Mutating a nanobody against ribosomal protein uL29

The target is uL29, a small protein of the large ribosomal subunit. Its sequence is: MKTNKYVEELQAKSTTELNETLVAAKKELFNLRFQNATNQLDNTSRIKDVRKNIARIQTVISQKAKAAN

The binder is a nanobody, numbered sequentially along its chain rather than by an antibody scheme, and it starts as: QVQLQESGGGLEQPGGSLRLSCATSGVSIEDILIGWYRQAPGKQRELVATFGFGGIIIYADFVEGRFTISRDNAKNTVYLQMNGLRPEDTAVYYCHAVRPDLSTLDGKQYWGQGTQVTVSS

This is the structural model for those sequences.
Amino acid sequence: MKTNKYVEELQAKSTTELNETLVAAKKELFNLRFQNATNQLDNTSRIKDVRKNIARIQTVISQKAKAAN
Amino acid sequence: QVQLQESGGGLEQPGGSLRLSCATSGVSIEDILIGWYRQAPGKQRELVATFGFGGIIIYADFVEGRFTISRDNAKNTVYLQMNGLRPEDTAVYYCHAVRPDLSTLDGKQYWGQGTQVTVSS
């Protein structure tokens, strides 16, 4: 069985911490798009990673909401 | 309806200065990511400077400390102070805004009509 260390770290967070992490990740994505446009540096890999992390955070939030009900 | 209107372009000598203004209506500049792009003839539009999330300011490398972006929230206006102008700064300068939607990870983009900056050689 594969263990995703990032997902385990997310599962240890409170819902408040997860929402803060989610907002921060989304804001980072917008800033990366600007940085990618300015200096010819290819941030495409980081952009993909941040998108994946946003999806992971949303999944953990949804799982916690189900468990609380 | 969001509208962006640039002004302050013109003809300048190398080493001179210009201050561009972007008057914004239909949205508070505090709620958008707003800044400046430019397009020289035959080239693609490129970012000059913008406000990003977290109060950060992002400048293109070619700015090299010569330009300063600022804003006046009370006037709903964003500025680009351009010092040390060079002939290669000759371009149409556009005000650009993104109205981010964090729920969809998209952002509606808005462009002004552009203001011509010409730096004679």

The site is a helical stretch of the target from Val23 to Thr38, with Gln40 in the loop beyond. It offers two aromatic rings, Phe30 and Phe34, among polar neighbours such as Lys26, Lys27, Asn31, Arg33 and Gln35. The starting nanobody meets this surface with all three CDR loops and its framework residue Leu47. All structures and binding outcomes here are computed, and none has been measured. Each step mutates the best design so far.

The first step makes two mutations in CDR2, T50A and F53Y. The binder's Thr50 rests on target Phe34, while its Phe53 lies against Lys27 and Phe30 and has a backbone hydrogen bond with Asn31. The variant is expected to be a weaker binder and is set aside. It has no reliable placement on the target, so there are no new contacts to read. Either the smaller alanine or the tyrosine's added hydroxyl could be responsible.

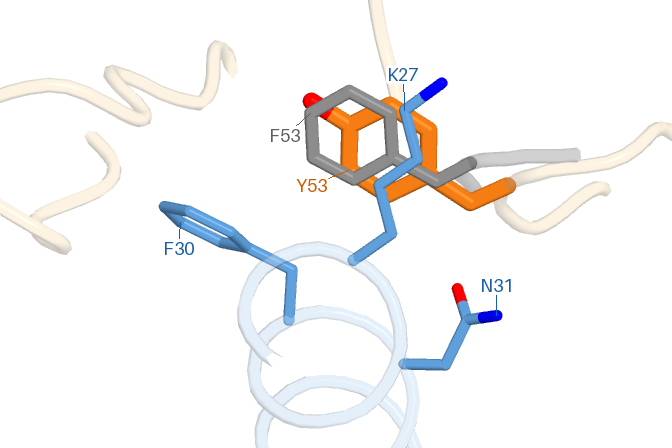
F53Y beside target Lys27, Phe30 and Asn31, with the old side chain in gray, the new one in orange and target residues in blue. The close-ups each come from a single predicted structure, whose polar contacts are dashed; the description keeps to bonds found in a majority of the models.

Next comes I29V, which trims a methyl group from a CDR1 isoleucine that has no lasting contact with the target. This one is expected to be a stronger binder and becomes the best design so far. Val29 makes no lasting contact either, so the interface does not explain the gain, though the loop's own packing might.

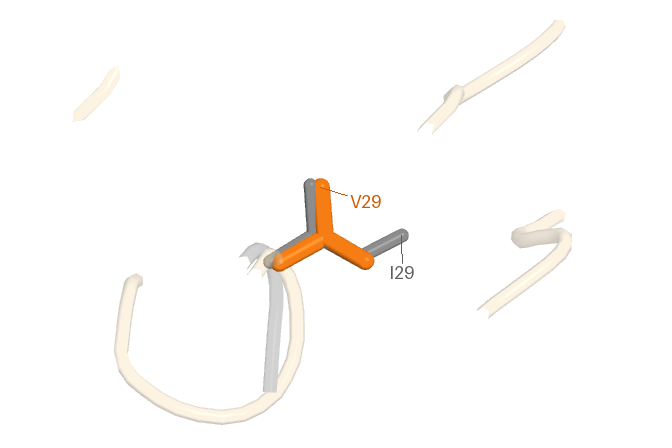
I29V, with the old binder superposed on the new pose and no target residue near enough to draw.

The third step pairs F53Y with G107I. The binder's Phe53 sits against target Lys27, Phe30 and Asn31, and Gly107 in CDR3 just grazes Phe30. A weaker binder is expected, and neither mutation is kept. The pose is again uncertain. Both variants carrying Tyr53 have now fared poorly, which casts suspicion on the hydroxyl, although each has a second mutation.

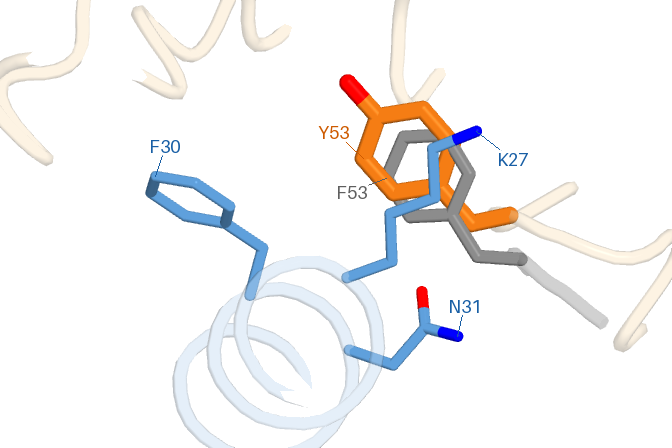
F53Y with target Lys27, Phe30 and Asn31.

Y59F removes the hydroxyl from a CDR2 tyrosine that only brushes target Gln40. Predicted binding is about the same, so Tyr59 stays. The phenylalanine brushes Gln40 just as lightly, suggesting that the hydroxyl does little at this edge of the site.

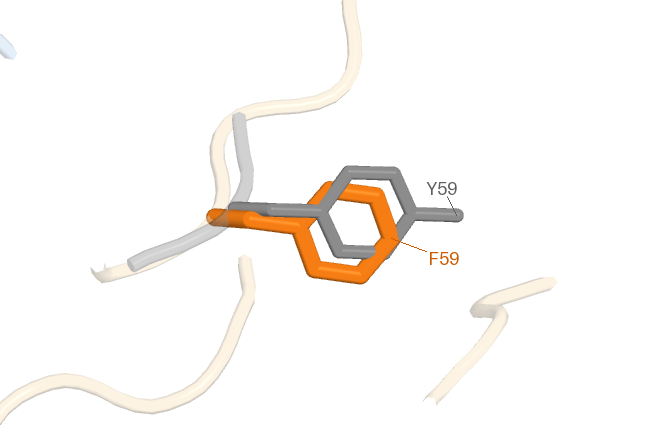
Y59F, with no target residue close enough to be shown.

The fifth step combines F53N and L105K. The binder's Phe53 covers target Lys27, Phe30 and Asn31, while Leu105 in CDR3 leans on Lys26 and shares a backbone hydrogen bond with Arg33. The result is expected to be a far weaker binder and is dropped. No dependable pose emerges. Plausibly, asparagine cannot replace the ring's broad nonpolar face, and the new lysine is repelled by target Lys26 and Arg33, but the two effects cannot be separated.

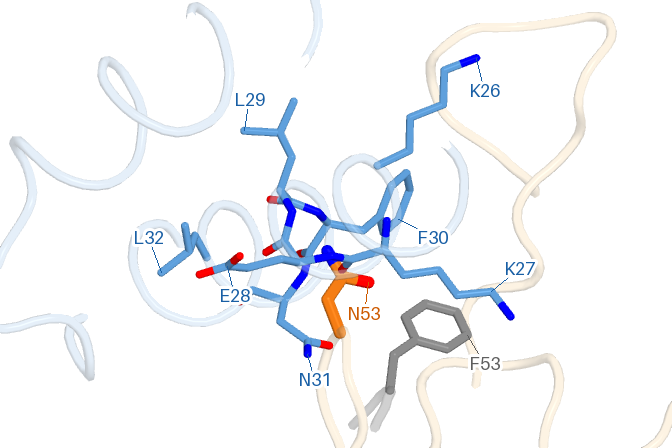
F53N, with the variant superposed on the earlier pose beside target Lys26 through Leu32.

L105D and D106P alter neighbouring CDR3 residues, the leucine that contacts target Lys26 and Arg33 and an aspartate that skims Phe30. This pair is expected to give a weaker binder and is not carried forward. Its placement is unresolved. An aspartate might seem to suit those basic target residues, but it gives up leucine's nonpolar surface, and the proline may also distort the loop.

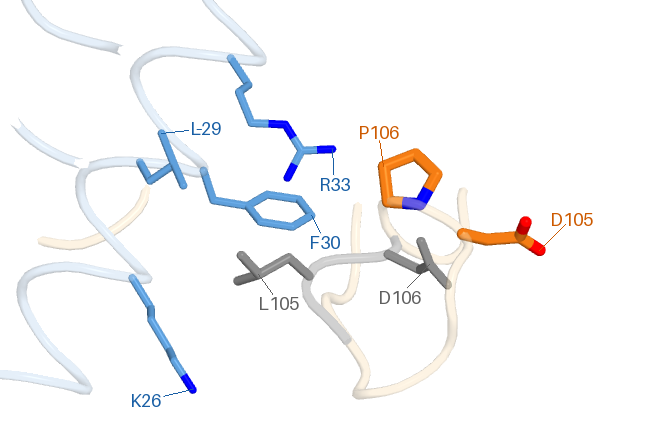
L105D and D106P, overlaid on the earlier pose, with target Lys26, Leu29, Phe30 and Arg33.

The seventh step makes D31S and L33I in CDR1. The binder's Asp31 has no persistent target contact, whereas its Leu33 touches both Phe30 and Phe34. A stronger binder is expected, and both mutations join I29V in the best design so far. Ser31 still has no steady partner, and Ile33 packs against Phe30 alone. Nearby, the binder's Thr50 moves from Phe34 to Gln35, Ile56 gains a backbone hydrogen bond with Gln35, Leu47 reaches Ala37, and Ile58 leaves Gln40. The gain may come from this reseating along the helix, and neither mutation can be credited alone.

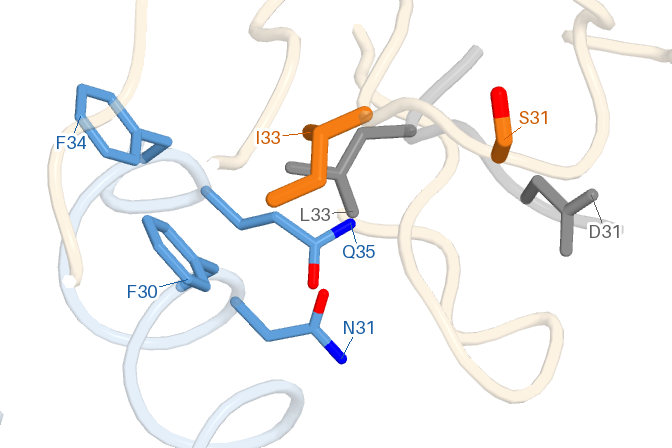
L33I and D31S with target Phe30, Asn31, Phe34 and Gln35.

In CDR3, V98A shortens a valine that rests on target Phe34, and D106W replaces the aspartate at the fringe of Phe30. This design is expected to be a much weaker binder, so it is discarded. It cannot be placed with confidence. Alanine may leave a gap beside Phe34, the bulky tryptophan may disrupt the loop, or both may happen.

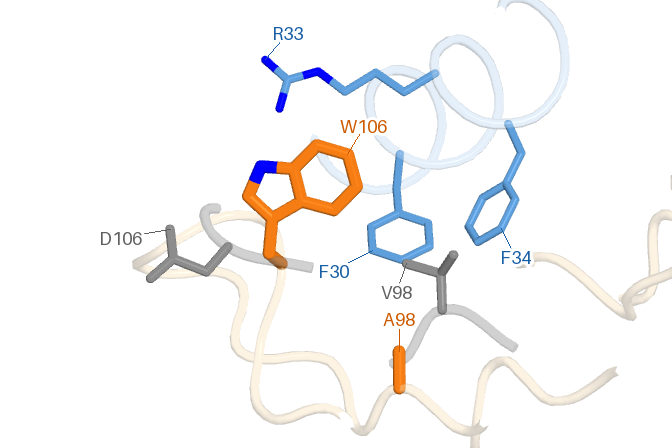
D106W and V98A with target Phe30, Arg33 and Phe34.

The ninth step brings G52L and I56R to CDR2. Gly52 only just reaches target Asn31 and Gln35, and Ile56 has its backbone hydrogen bond with Gln35. The variant is expected to bind about as well as the best design so far, which stands. Leu52 now lies against Asn31, Phe34 and Gln35, and Arg56 hydrogen bonds to Gln35. The binder's Ile33 gains Phe34, and its Leu47 exchanges Ala37 for Phe34 and Thr38, but Thr50 and Ile58 both lose Gln35. These gains and losses may simply cancel.

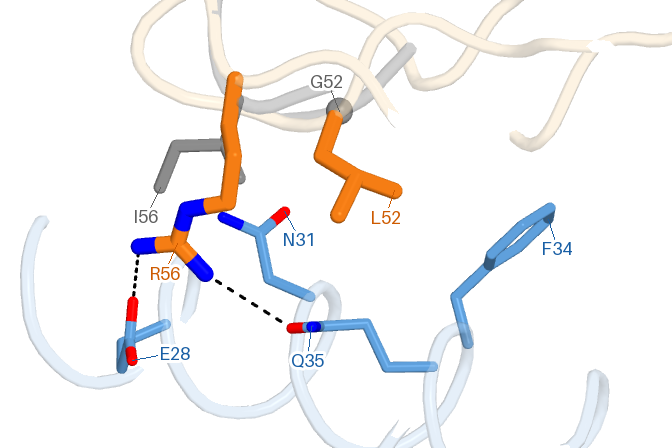
G52L and I56R with target Glu28, Asn31, Phe34 and Gln35.

T50S and D106E follow, changing a threonine that sits on target Gln35 and the aspartate that grazes Phe30. The expectation is a far weaker binder, and both are left behind. Ser50 contacts Phe34 instead, and Glu106 still only grazes Phe30. The binder's Ile33 and Ile58 gain Phe34, and Leu47 trades Ala37 for Gln40. However, Ile56 loses its hydrogen bond with Gln35, and Leu102 in CDR3 comes off Phe30. Those losses may explain how two conservative mutations cost so much.

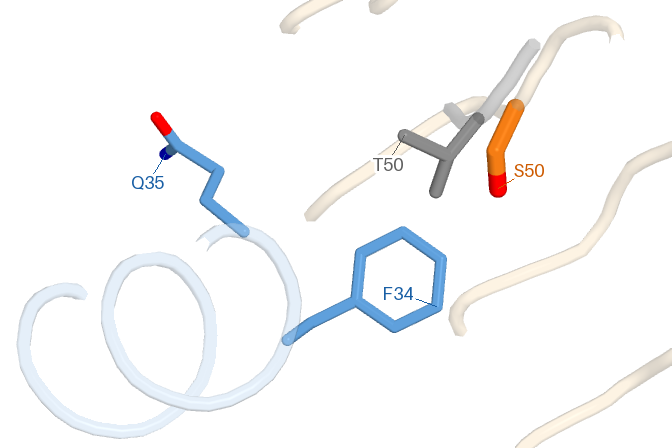
T50S with target Phe34 and Gln35.

The eleventh step replaces two glycines through G52L and G107Q. Gly52 lightly touches target Asn31 and Gln35, as Gly107 does Phe30 and Phe34. This variant is expected to be a stronger binder and becomes the best design so far. Leu52 fits against Asn31, Phe34 and Gln35, and Gln107 lies on Phe30. The binder's Ile33, Leu47 and Thr50 all pick up Phe34, while Leu47 leaves Ala37 and Thr50 and Ile56 release Gln35. Fuller burial of the two target rings is a likely reason. Since Leu52 brings no net gain alongside Arg56, Gln107 may matter here, but neither is tested alone.

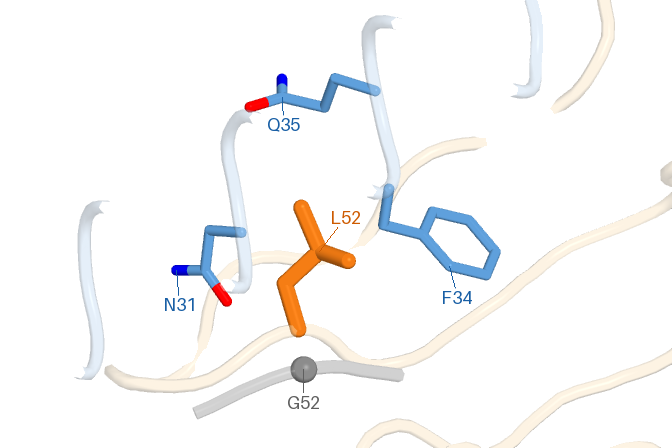
G52L with target Asn31, Phe34 and Gln35.

Then come I56N and L105Q. The binder's Ile56 now merely brushes target Asn31, while Leu105 packs against Lys26 and Phe30 and keeps its backbone hydrogen bond with Arg33. A much weaker binder is expected, and the pair is rejected. Asn56 has no stable contact, and Gln105 retains the hydrogen bond but loses the packing. The binder's Ile33 also slips off Phe30. This suggests that the leucine's nonpolar side chain matters, in keeping with the lysine and aspartate variants, though Asn56 may share the blame.

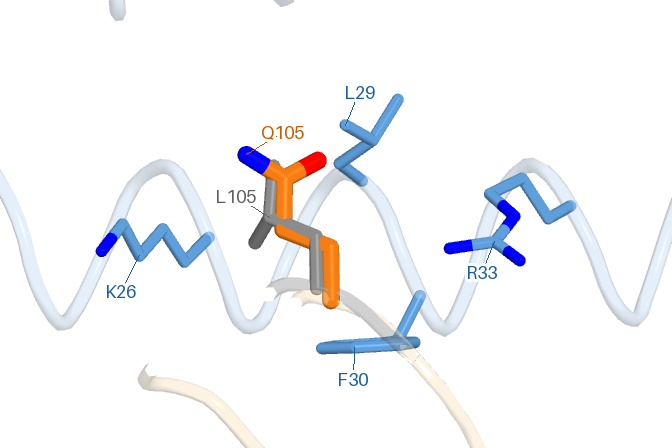
L105Q with target Lys26, Leu29, Phe30 and Arg33.

R99E reverses the charge of a CDR3 residue with no regular partner on the target. Expected binding is essentially unchanged, and Arg99 remains. Glu99 finds no partner either, so it probably sits too far from the basic residues of the site for its charge to count.

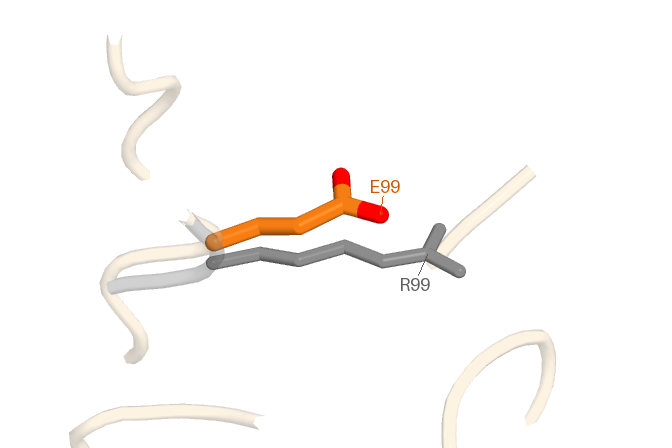
R99E, with no target residue within drawing distance.

The fourteenth step is I56R alone, at the isoleucine that brushes target Asn31. The variant is expected to be neither a stronger nor a weaker binder and is not adopted. Arg56 makes a hydrogen bond to Gln35, but such a bond may be worth little more than the bonds to water that it replaces.

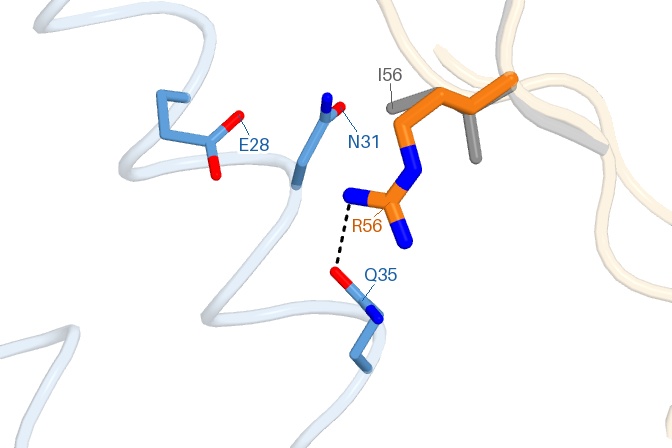
I56R with target Glu28, Asn31 and Gln35.

E30L is next combined with I56R. The binder's Glu30, in CDR1, has no settled target contact, and Ile56 has only its light touch on Asn31. Predicted binding stays level, leaving the best design so far in place. Leu30 does not engage the target, while Arg56 forms a salt bridge with target Glu28. Water may screen this ion pair at the rim of the site.

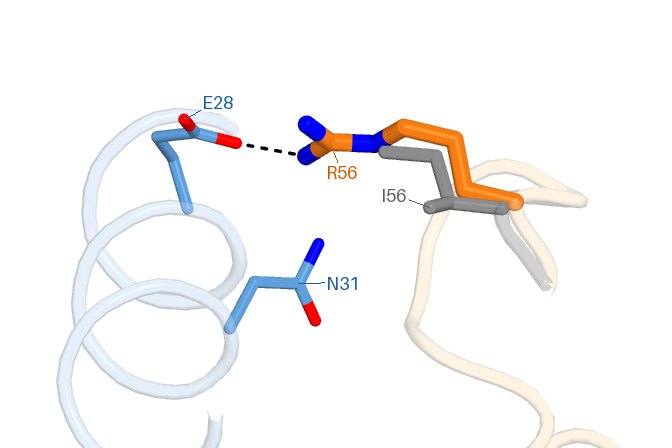
I56R beside target Glu28 and Asn31.

The sixteenth step joins I56R to S103E in CDR3. Both old residues make glancing contacts, Ile56 with target Asn31 and Ser103 with Lys26. A binder of similar strength is expected, so nothing is carried forward. Arg56 skims Glu28, Asn31 and Gln35, and Glu103 hardly reaches Lys26. The opposite charges apparently do not settle into useful pairs.

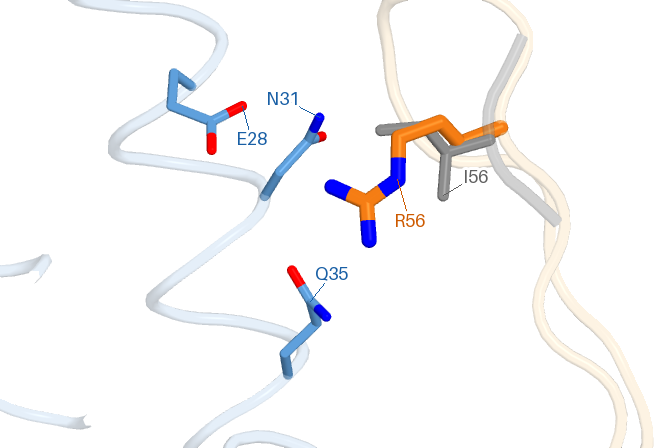
I56R near target Glu28, Asn31 and Gln35.

I56R with K108V changes the isoleucine near target Asn31 and a CDR3 lysine that lacks any consistent target contact. This too is expected to bind about equally well and is not kept. Arg56 pairs with Glu28, and Val108 has no steady contact. The binder's position 108 seems to contribute little to this interface.

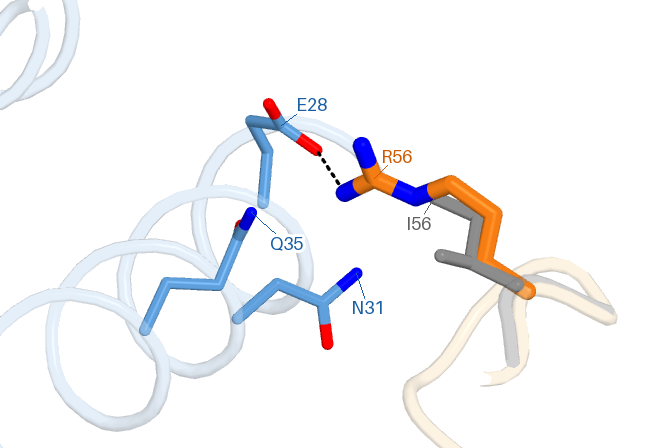
I56R shown with target Glu28, Asn31 and Gln35.

The eighteenth step combines I56R and Y59L, at CDR2 residues that graze target Asn31 and Gln40 respectively. No real change in binding is expected, and the best design so far holds. Arg56 again forms the salt bridge with Glu28, while Leu59 loses the faint contact with Gln40. As with Y59F, the tyrosine appears dispensable.

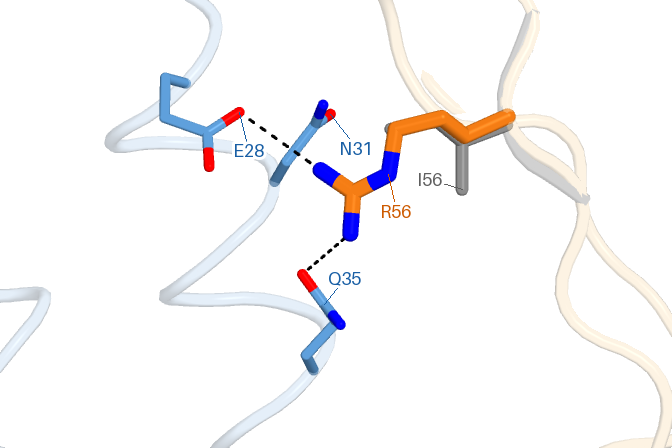
I56R alongside target Glu28, Asn31 and Gln35.

The overall best design comes from the eleventh step and carries I29V, D31S, L33I, G52L and G107Q. It is expected to be a far stronger binder than the starting nanobody, and its interface is predicted with confidence. Its sequence is: QVQLQESGGGLEQPGGSLRLSCATSGVSVESIIIGWYRQAPGKQRELVATFLFGGIIIYADFVEGRFTISRDNAKNTVYLQMNGLRPEDTAVYYCHAVRPDLSTLDQKQYWGQGTQVTVSS

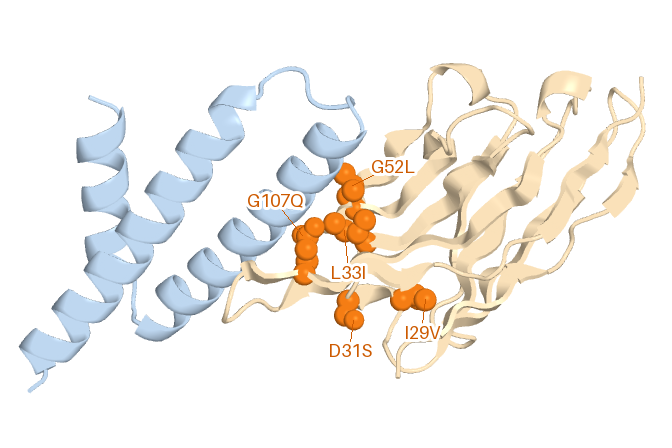
The whole final complex, with the target in pale blue, the binder in pale orange and the side chains that differ from the start as orange spheres.

The predictions favor a close, mostly nonpolar fit around the target's two phenylalanines. Target Phe34 is enclosed by the binder's Ile33, Leu47, Thr50, Leu52, Ile58 and Val98, all branched side chains of moderate size. Target Phe30 is covered by Ile33, Phe53, Pro100, Leu102, Leu105 and Gln107. Backbone hydrogen bonds join the binder's Phe53 to Asn31, Leu102 to Lys26 and Leu105 to Arg33. Leucine at 52 and glutamine at 107 are favored together over glycines, as is the pair Ser31 and Ile33 over the original residues, while Val29 helps without a steady contact.

The predictions also favor keeping the binder's phenylalanine at 53, leucine at 105, threonine at 50, valine at 98 and aspartate at 106. They argue against more polar residues at 53 or 105 and smaller ones at 50 or 98, although all this evidence comes from paired mutations. Charge changes at the periphery, even with a salt bridge to target Glu28, bring no predicted gain. Above all, the predictions favor keeping Phe30 and Phe34 well covered and avoiding mutations that loosen the packing around them.